# Substitutions in a minibinder against a transcriptional regulator

The surface covered by the binder ran across several helices of the target, a transcriptional regulator, and the loops beside them. It combined aliphatic and aromatic side chains with many glutamates and aspartates. All structures and binding outcomes described here came from computation, not from measurement.

Target sequence: MKGATMQIRPIRCEADYKAMLAEVSALIDLDPDADSPEGERLEVLGLLVEAYEEKKFPIAAPTPIEAIRFCMEQGGLTVADMKPYIGSPNRVYEVLNGTRQLSLAMIRRLMTLGIPAEVLVGHEDPVHT

Starting binder, 64 residues: GLSPLYRAMRQSLEAMAVYREALRLAEEAKHSGGEERRRAEKRRKLAEYVAYMLRRPYRLVRAQ

Here is the predicted structure of the unmutated complex.
């Protein structure tokens, strides 16, 4: 018999998912200590929710260009504002239209805007340049 | 207020809810005219991006 208050079960249907989301939300609102029973339960249920979402609502990583465009849009950044990260407006336009690849230096600087390196390196083709 | 970790979890839950709704709306718009369909697809892509940035635990770790 599993523990009465903590059932570690796969989420098998939308009803299970909705119930688990409601419980995760309620546990978050308790702001429990991570080591408490509630905190440990929140961690486990969160992982179960993530596993279900990964299967049912797959999320594609953005391309590097998509990530840069979204970052600019969210931050209100113009092409001119991208100079510290990418370079002159011509270079920025070339990156955004896909005719210029990101250099390692550009990637390092773009990371300071909060874009993860894995996104900026991308799932680029294995065309060995 | 909530700890940074729990705040991140709440943000992730909210982003996923927005993404799920955007997916539903984009599916409904598949049979609509070009402009409505394009608008729904753009909204879906934005929601997908936000969910990506706020959802994956490895993303939080890798931002180091």
């Amino acid at each position: 018999m599993k523990g009465a208050t903590m059932q570690i079960r796969p989420i098998r249907c939308e009803a299970d998912y909705k119930a688990m989301l409601a419980e995760v939300s309620a546990l978050i609102d308790l702001d429990p200590d991570a080591d408490s029973p509630e905190g440990e339960r929140l961690e486990v249920l969160g992982l179960l929710v993530e596993a279900y979402e990964e299967k049912k609502f797959p999320i594609a990583a953005p391309t590097p260009i998509e990530a840069i465009r979204f970052c600019m849009e969210q931050g209100g950044l113009t092409v001119a504002d991208m100079k510290p990260y990418i370079g002159s407006p011509n270079r920025v336009y070339e990156v955004l239209n896909g005719t210029r690849q990101l250099s390692l230096a550009m990637i390092r600087r773009l990371m300071t805007l909060g874009i993860p390196a894995e996104v900026l390196v991308g799932h680029e083709d294995p065309v060995h340049t | 207020g909530l700890s940074p970790l729990y705040r991140a979890m709440r943000q992730s839950l909210e982003a996923m809810a927005v993404y799920r709704e955007a997916l539903r709306l984009a599916e409904e718009a598949k049979h609509s005219g070009g402009e409505e369909r394009r608008r729904a697809e753009k909204r879906r892509k934005l929601a997908e991006y936000v969910a990506y940035m706020l959802r994956r635990p490895y993303r939080l770790v890798r931002a180091q």

The binder's first helix reached from the target's Ile28 and Leu42 to its Phe57 and Ile59. The second helix lay against the target loop from Ile59 to Pro62 and also met the target's Phe70, Pro116 and Val119. Each mutant carried a single substitution in the binder and was compared with the design it was made from: the best so far, called the incumbent.

## p.Leu46Asp

Leu46, in the binder's second helix, rested against the target's Phe70. Changing it to aspartate probably left the binder holding the target more tightly, as modelled, and the mutant became the incumbent.

Asp46 still touched that ring, although its negative charge lay close to the target's Glu73. Elsewhere, binder Lys42 gained a salt bridge to that glutamate, and binder Val50 came against target Phe70. These neighbouring gains may have outweighed any repulsion, a reason to look beyond the substituted side chain.

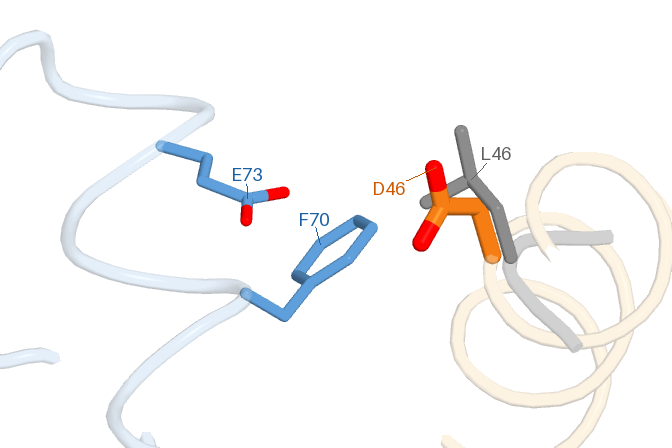
The p.Leu46Asp site, with the old side chain in gray, the new one in orange, and target Phe70 and Glu73 in blue. These views use one predicted model apiece and draw its polar contacts as dashes; some don't hold up in repeat predictions, and the text doesn't count them.

## p.Arg20Trp

Arg20, in the binder's first helix, lay against the target's Tyr17 and Phe57. For the tryptophan mutant, predicted affinity fell far below the incumbent's, and arginine was kept.

Trp20 touched target Phe57 but no longer Tyr17. Binder Met16 and Tyr19 both lost contact with target Phe57, and Tyr19 also lost its hydrogen bond to the backbone of target Pro58, while binder Leu13 gained contact with target Ser25. The bulky, rigid indole probably fitted poorly where flexible arginine had lain, disturbing the packing around it.

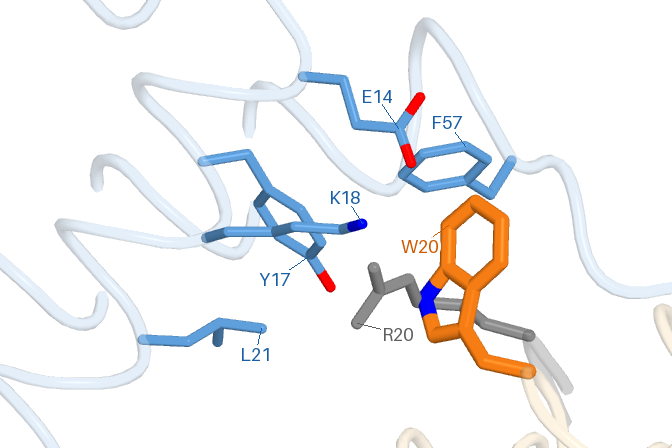
The p.Arg20Trp site with target Glu14, Tyr17, Lys18, Leu21 and Phe57.

## p.Pro57Asp

The binder's Pro57, in the second helix, only grazed target Glu50. The predicted outcome of placing aspartate there was improved engagement of the target. This mutant became the incumbent, carrying p.Leu46Asp forward too.

Asp57 made no lasting contact with the target. In the other helix, binder Met9 gained packing against target Ile28, while binder Leu13 lost contact with target Val24. That exchange did not clearly explain the gain. Proline lacks a backbone amide hydrogen and tends to bend helices, so its removal may have let the second helix sit better.

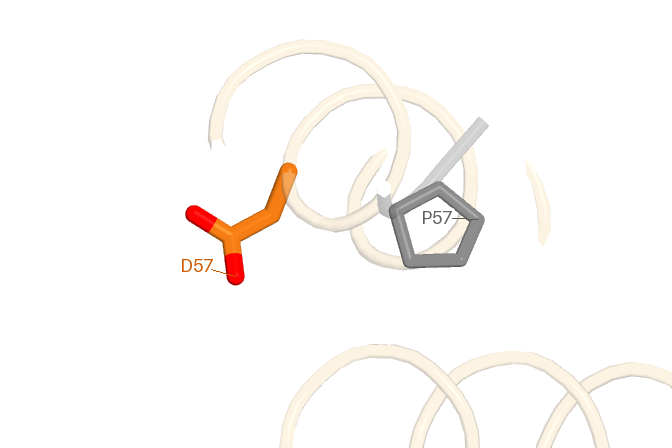
The p.Pro57Asp site, with the old binder overlaid on the new pose and no target residue near enough to be drawn.

## p.Arg20Ser

In this incumbent, binder Arg20 lay against target Tyr17 and Phe57 and hydrogen-bonded to the tyrosine. According to the structural model, substituting serine left binding essentially unaffected, and the incumbent stayed.

Ser20 kept only the contact with target Phe57, and binder Arg55 lost its salt bridge to target Glu53. Since serine also gave up target Tyr17, tryptophan's large penalty more likely came from its bulk than from the missing arginine.

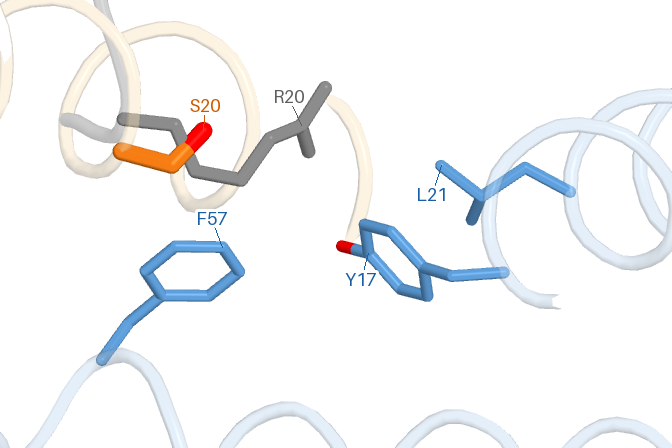
The p.Arg20Ser site with target Tyr17, Leu21 and Phe57.

## p.Tyr52Phe

Tyr52, in the binder's second helix, nestled among target Ile59, Ala61, Pro62 and Val119. The phenylalanine mutant roughly matched the incumbent in predicted standing and was not carried forward.

Phe52 met the same residues, suggesting that the ring did the packing and the hydroxyl added little.

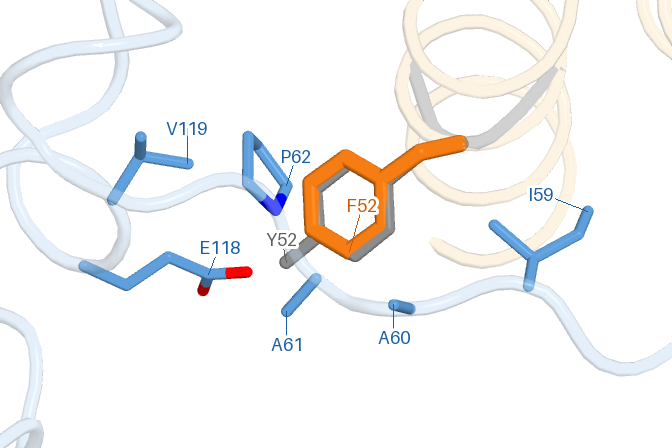
The p.Tyr52Phe site with target Ile59 to Pro62, Glu118 and Val119.

## p.Met9Gln

Met9, in the binder's first helix, touched target Ile28 and Leu42. Glutamine there probably left the binder holding on about as tightly in the model, so methionine stayed.

Gln9 reached target Ile28 but not Leu42, and binder Arg10 lost its hydrogen bond to the backbone of target Ser25. Although polar, glutamine is close to methionine in length and may have covered enough of this hydrophobic patch.

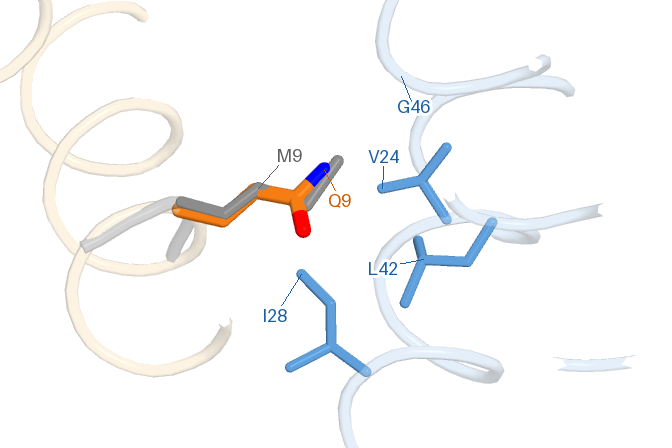
The p.Met9Gln site with target Val24, Ile28, Leu42 and Gly46.

## p.Ala51Ser

Ala51, in the binder's second helix, scarcely reached target Ile59. For the serine mutant, computed affinity stayed about level, and the incumbent was retained.

Ser51 made the same glancing contact. At the edge of the interface, a small hydroxyl apparently had little to gain or disturb.

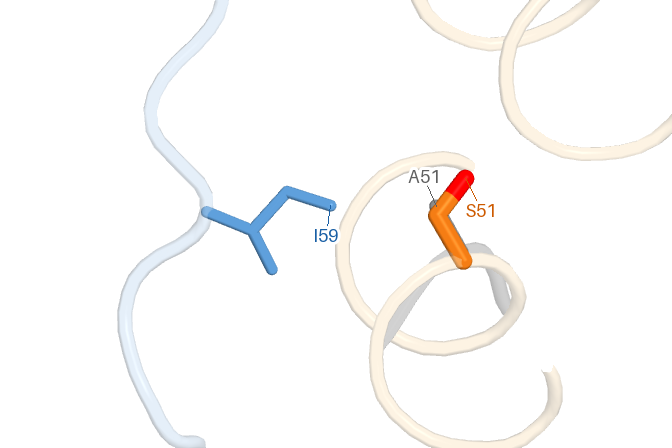
The p.Ala51Ser site beside target Ile59.

## p.Lys42His

Lys42, in the binder's second helix, formed a salt bridge with target Glu73. The modelled outcome of a change to histidine was no real difference in engagement, and lysine was kept.

His42, shorter and mostly uncharged at neutral pH, only brushed the glutamate. The bridge therefore seemed dispensable, which cautioned against crediting it alone for the gain from p.Leu46Asp.

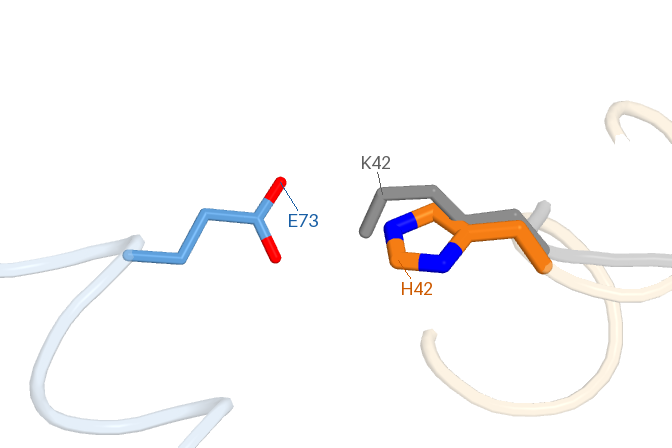
The p.Lys42His site beside target Glu73.

## p.Ala51Val

Binder Ala51, with its faint contact to target Ile59, was next changed to valine. According to the structural model, binding was about the same, and alanine remained.

Val51 settled against that isoleucine. However, binder Tyr19 and Leu23 lost contact with target Phe57, and Tyr19 lost its hydrogen bond to the backbone of target Pro58. The added packing may have been offset by these losses.

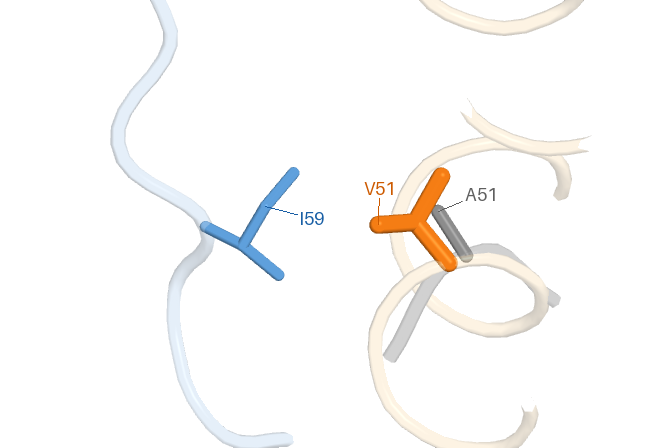
The p.Ala51Val site beside target Ile59.

## p.Met53Leu

Met53, in the binder's second helix, leaned on target Pro116. Set against the incumbent, the leucine mutant ranked about equal in the predictions and was not adopted.

Leu53 kept the proline contact, while binder Tyr52 gained a hydrogen bond to target Glu118 and lost contact with target Ala61. Either hydrophobic side chain seemed able to cover the proline ring.

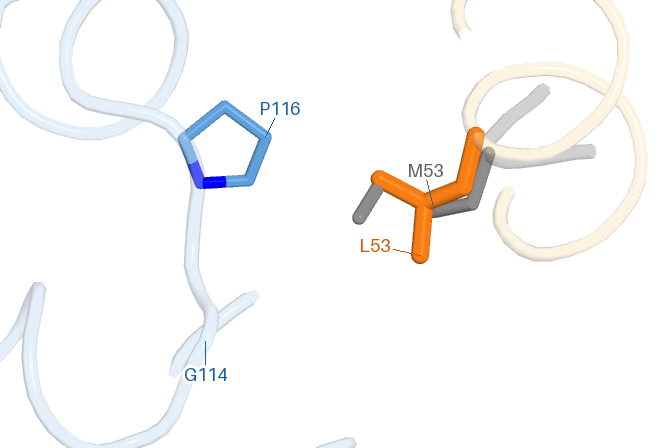
The p.Met53Leu site with target Gly114 and Pro116.

## p.Tyr6Arg

Tyr6, early in the binder's first helix, lay against target Asp31, Pro32 and Leu42 and hydrogen-bonded to the proline's backbone. Arginine probably left predicted binding about as tight, and tyrosine stayed.

Arg6 reproduced those contacts, presumably because it too offers a nonpolar stretch ending in a hydrogen-bond donor. Binder Ser3 gained a hydrogen bond to target Asp31, while binder Arg10 lost its bond to the backbone of target Ser25.

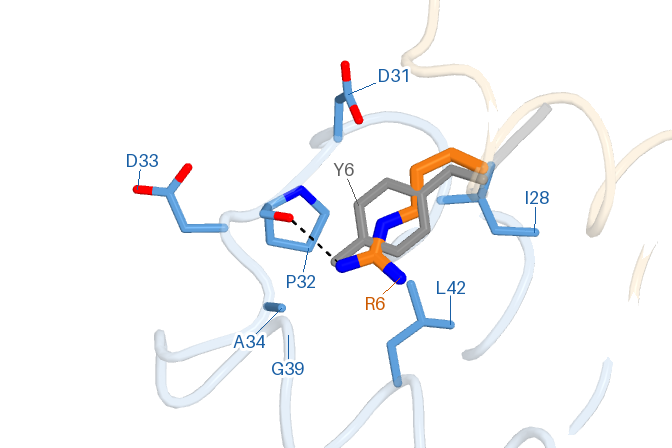
The p.Tyr6Arg site with target residues including Asp31, Pro32 and Leu42.

## p.Leu2Pro

Leu2, in the binder's N-terminal loop, contacted target Ile28 and Asp31. For the proline mutant, expected affinity held roughly steady, leaving the incumbent in place.

Pro2 merely skimmed target Asp31. Chain ends are often mobile, so the leucine's packing may have been worth little.

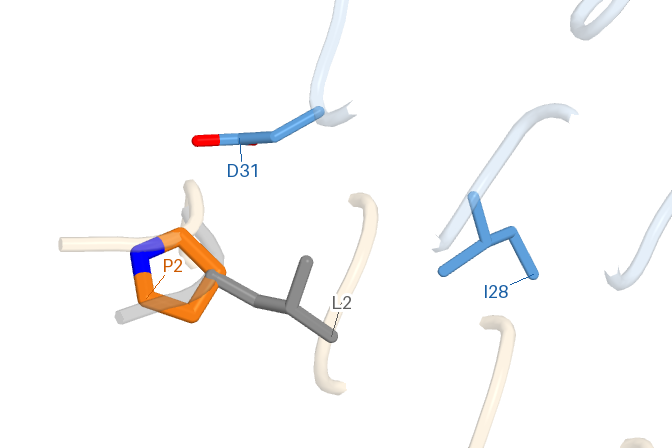
The p.Leu2Pro site with target Ile28 and Asp31.

## p.Arg10Lys

Arg10, in the binder's first helix, formed a salt bridge with the target's Asp29, lay against its Ile28 and hydrogen-bonded to its Ser25 backbone. The computed outcome of substituting lysine was essentially unchanged engagement, so arginine was retained.

Lys10 kept the bridge and the packing but lost the hydrogen bond. A positive charge on a long chain appeared sufficient here.

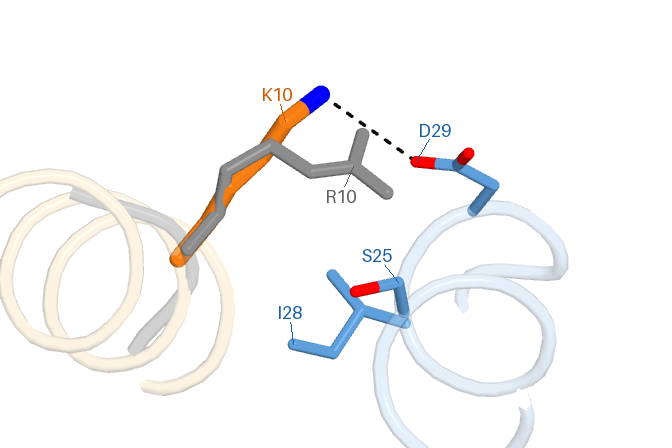
The p.Arg10Lys site with target Ser25, Ile28 and Asp29.

## p.Arg62Gln

Arg62, near the end of the binder's second helix, formed a salt bridge with target Glu50. In the structural model, glutamine there had no clear effect on binding and was not carried forward.

Gln62 had no persistent target partner. The lost bridge may have contributed little, as is common where water competes for both charges.

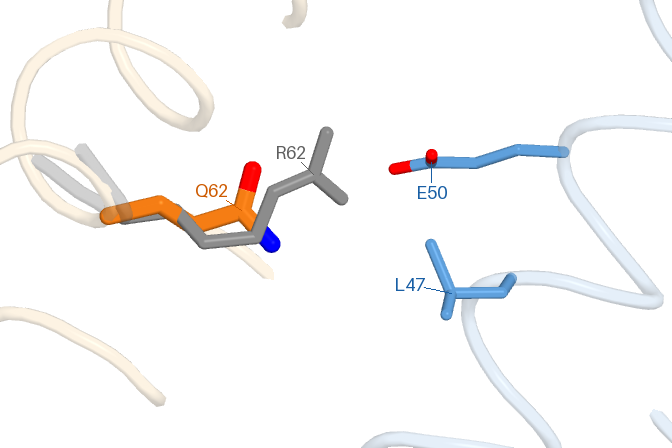
The p.Arg62Gln site with target Leu47 and Glu50.

## p.Tyr49Ile

Tyr49, in the binder's second helix, sat against target Pro62, Ala67 and Phe70. The isoleucine mutant's predicted standing was on a par with the incumbent's, and tyrosine stayed.

Ile49 retained target Pro62 and Phe70 but lost Ala67, while binder Lys45 gained packing against target Glu66. The site seemed to accept hydrophobic bulk without requiring an aromatic ring.

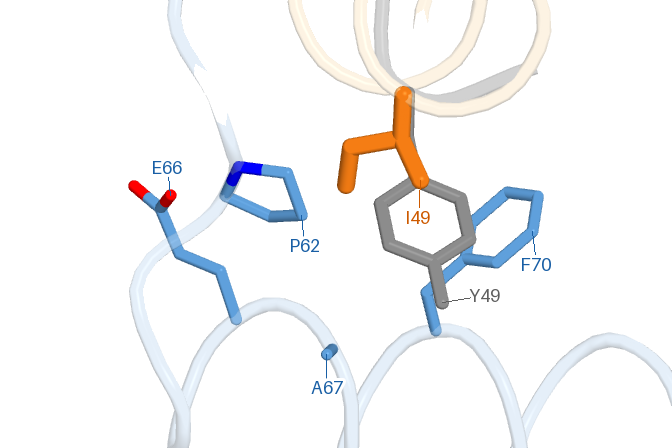
The p.Tyr49Ile site with target Pro62, Glu66, Ala67 and Phe70.

## p.Leu23Ile

Leu23, in the binder's first helix, rested on target Phe57. Isoleucine probably left the modelled grip about as tight, and the incumbent was kept.

Ile23 touched the same ring, suggesting that the position of the side-chain branch mattered little.

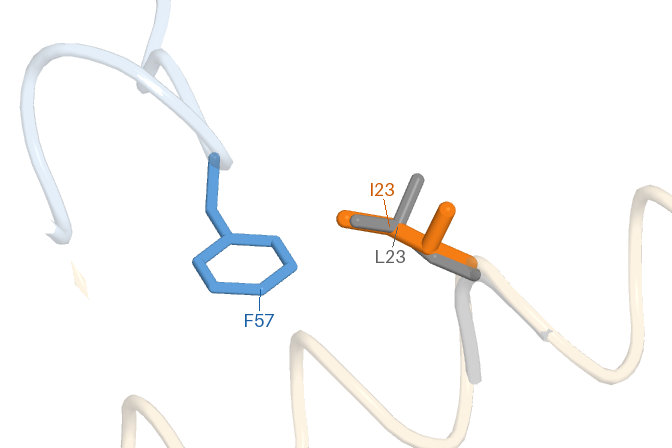
The p.Leu23Ile site beside target Phe57.

## p.Gln11Arg

Gln11, in the binder's first helix, made no consistent contact with the target. For the arginine mutant, predicted affinity remained about level, and glutamine stayed.

Arg11 found no stable partner either. An unpaired positive charge apparently offered little here, even against an acidic surface.

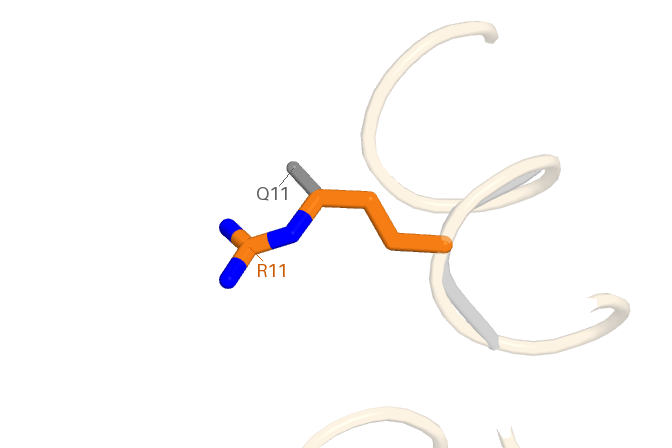
The p.Gln11Arg site, with no target residue near enough to be drawn.

## p.Arg55Gln

Arg55, in the binder's second helix, formed a salt bridge with target Glu53. The predicted outcome of replacing it with glutamine was no appreciable change in engagement, and the substitution was not adopted.

Gln55 made only slight contact with target Glu53 and Ile59. The bridge seemed expendable, in keeping with its loss in p.Arg20Ser.

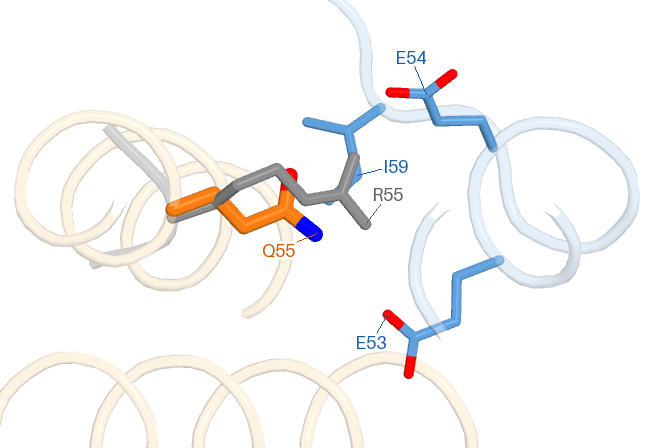
The p.Arg55Gln site with target Glu53, Glu54 and Ile59.

## The design with p.Leu46Asp and p.Pro57Asp

The best design of the series carried p.Leu46Asp and p.Pro57Asp. It ranked far above the start in predicted binding, and its interface was modelled with confidence.

Final sequence: GLSPLYRAMRQSLEAMAVYREALRLAEEAKHSGGEERRRAEKRRKDAEYVAYMLRRDYRLVRAQ

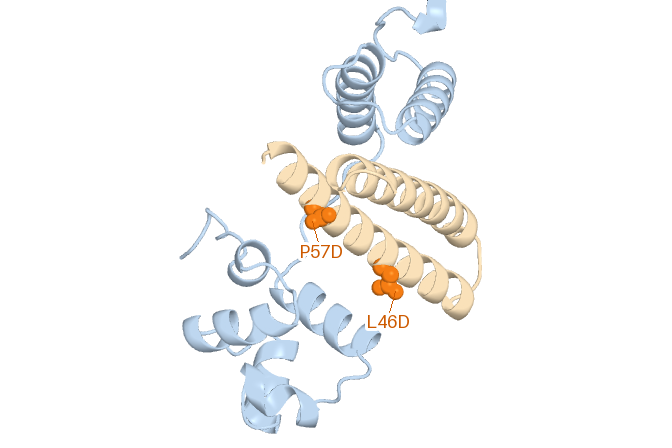
The whole final complex, with the target in pale blue, the binder in pale orange, and the side chains changed by p.Leu46Asp and p.Pro57Asp as orange spheres.

## What the predictions favored

The favored binder covered the target's nonpolar patches with both helices. Binder Tyr6 and Met9 met the patch around target Leu42, while binder Met16, Tyr19, Arg20 and Leu23 gathered around target Phe57 and Ile59. Binder Tyr49, Val50, Tyr52 and Met53 together covered target Pro62, Phe70, Pro116 and Val119. Other hydrophobic side chains served about equally at binder positions 23, 49, 52 and 53, as did a long hydrogen-bond donor at 6 and glutamine at 9. Binder Tyr19 and Glu48 hydrogen-bonded to the target's loop backbone, but neither was varied.

Basic binder residues at 10, 42, 45, 55, 56, 59 and 62 paired with target carboxylates. Lysine sufficed at 10, and the bridges from 42, 55 and 62 could each be given up singly with little predicted cost.

The predictions preferred aspartate to leucine at binder position 46, and aspartate to proline at 57, where helix shape was the likelier reason than direct contact. They argued against a proline at that point in the second helix and, strongly, against tryptophan at binder position 20, where a flexible or small side chain was accommodated beside the target's Tyr17 and Phe57.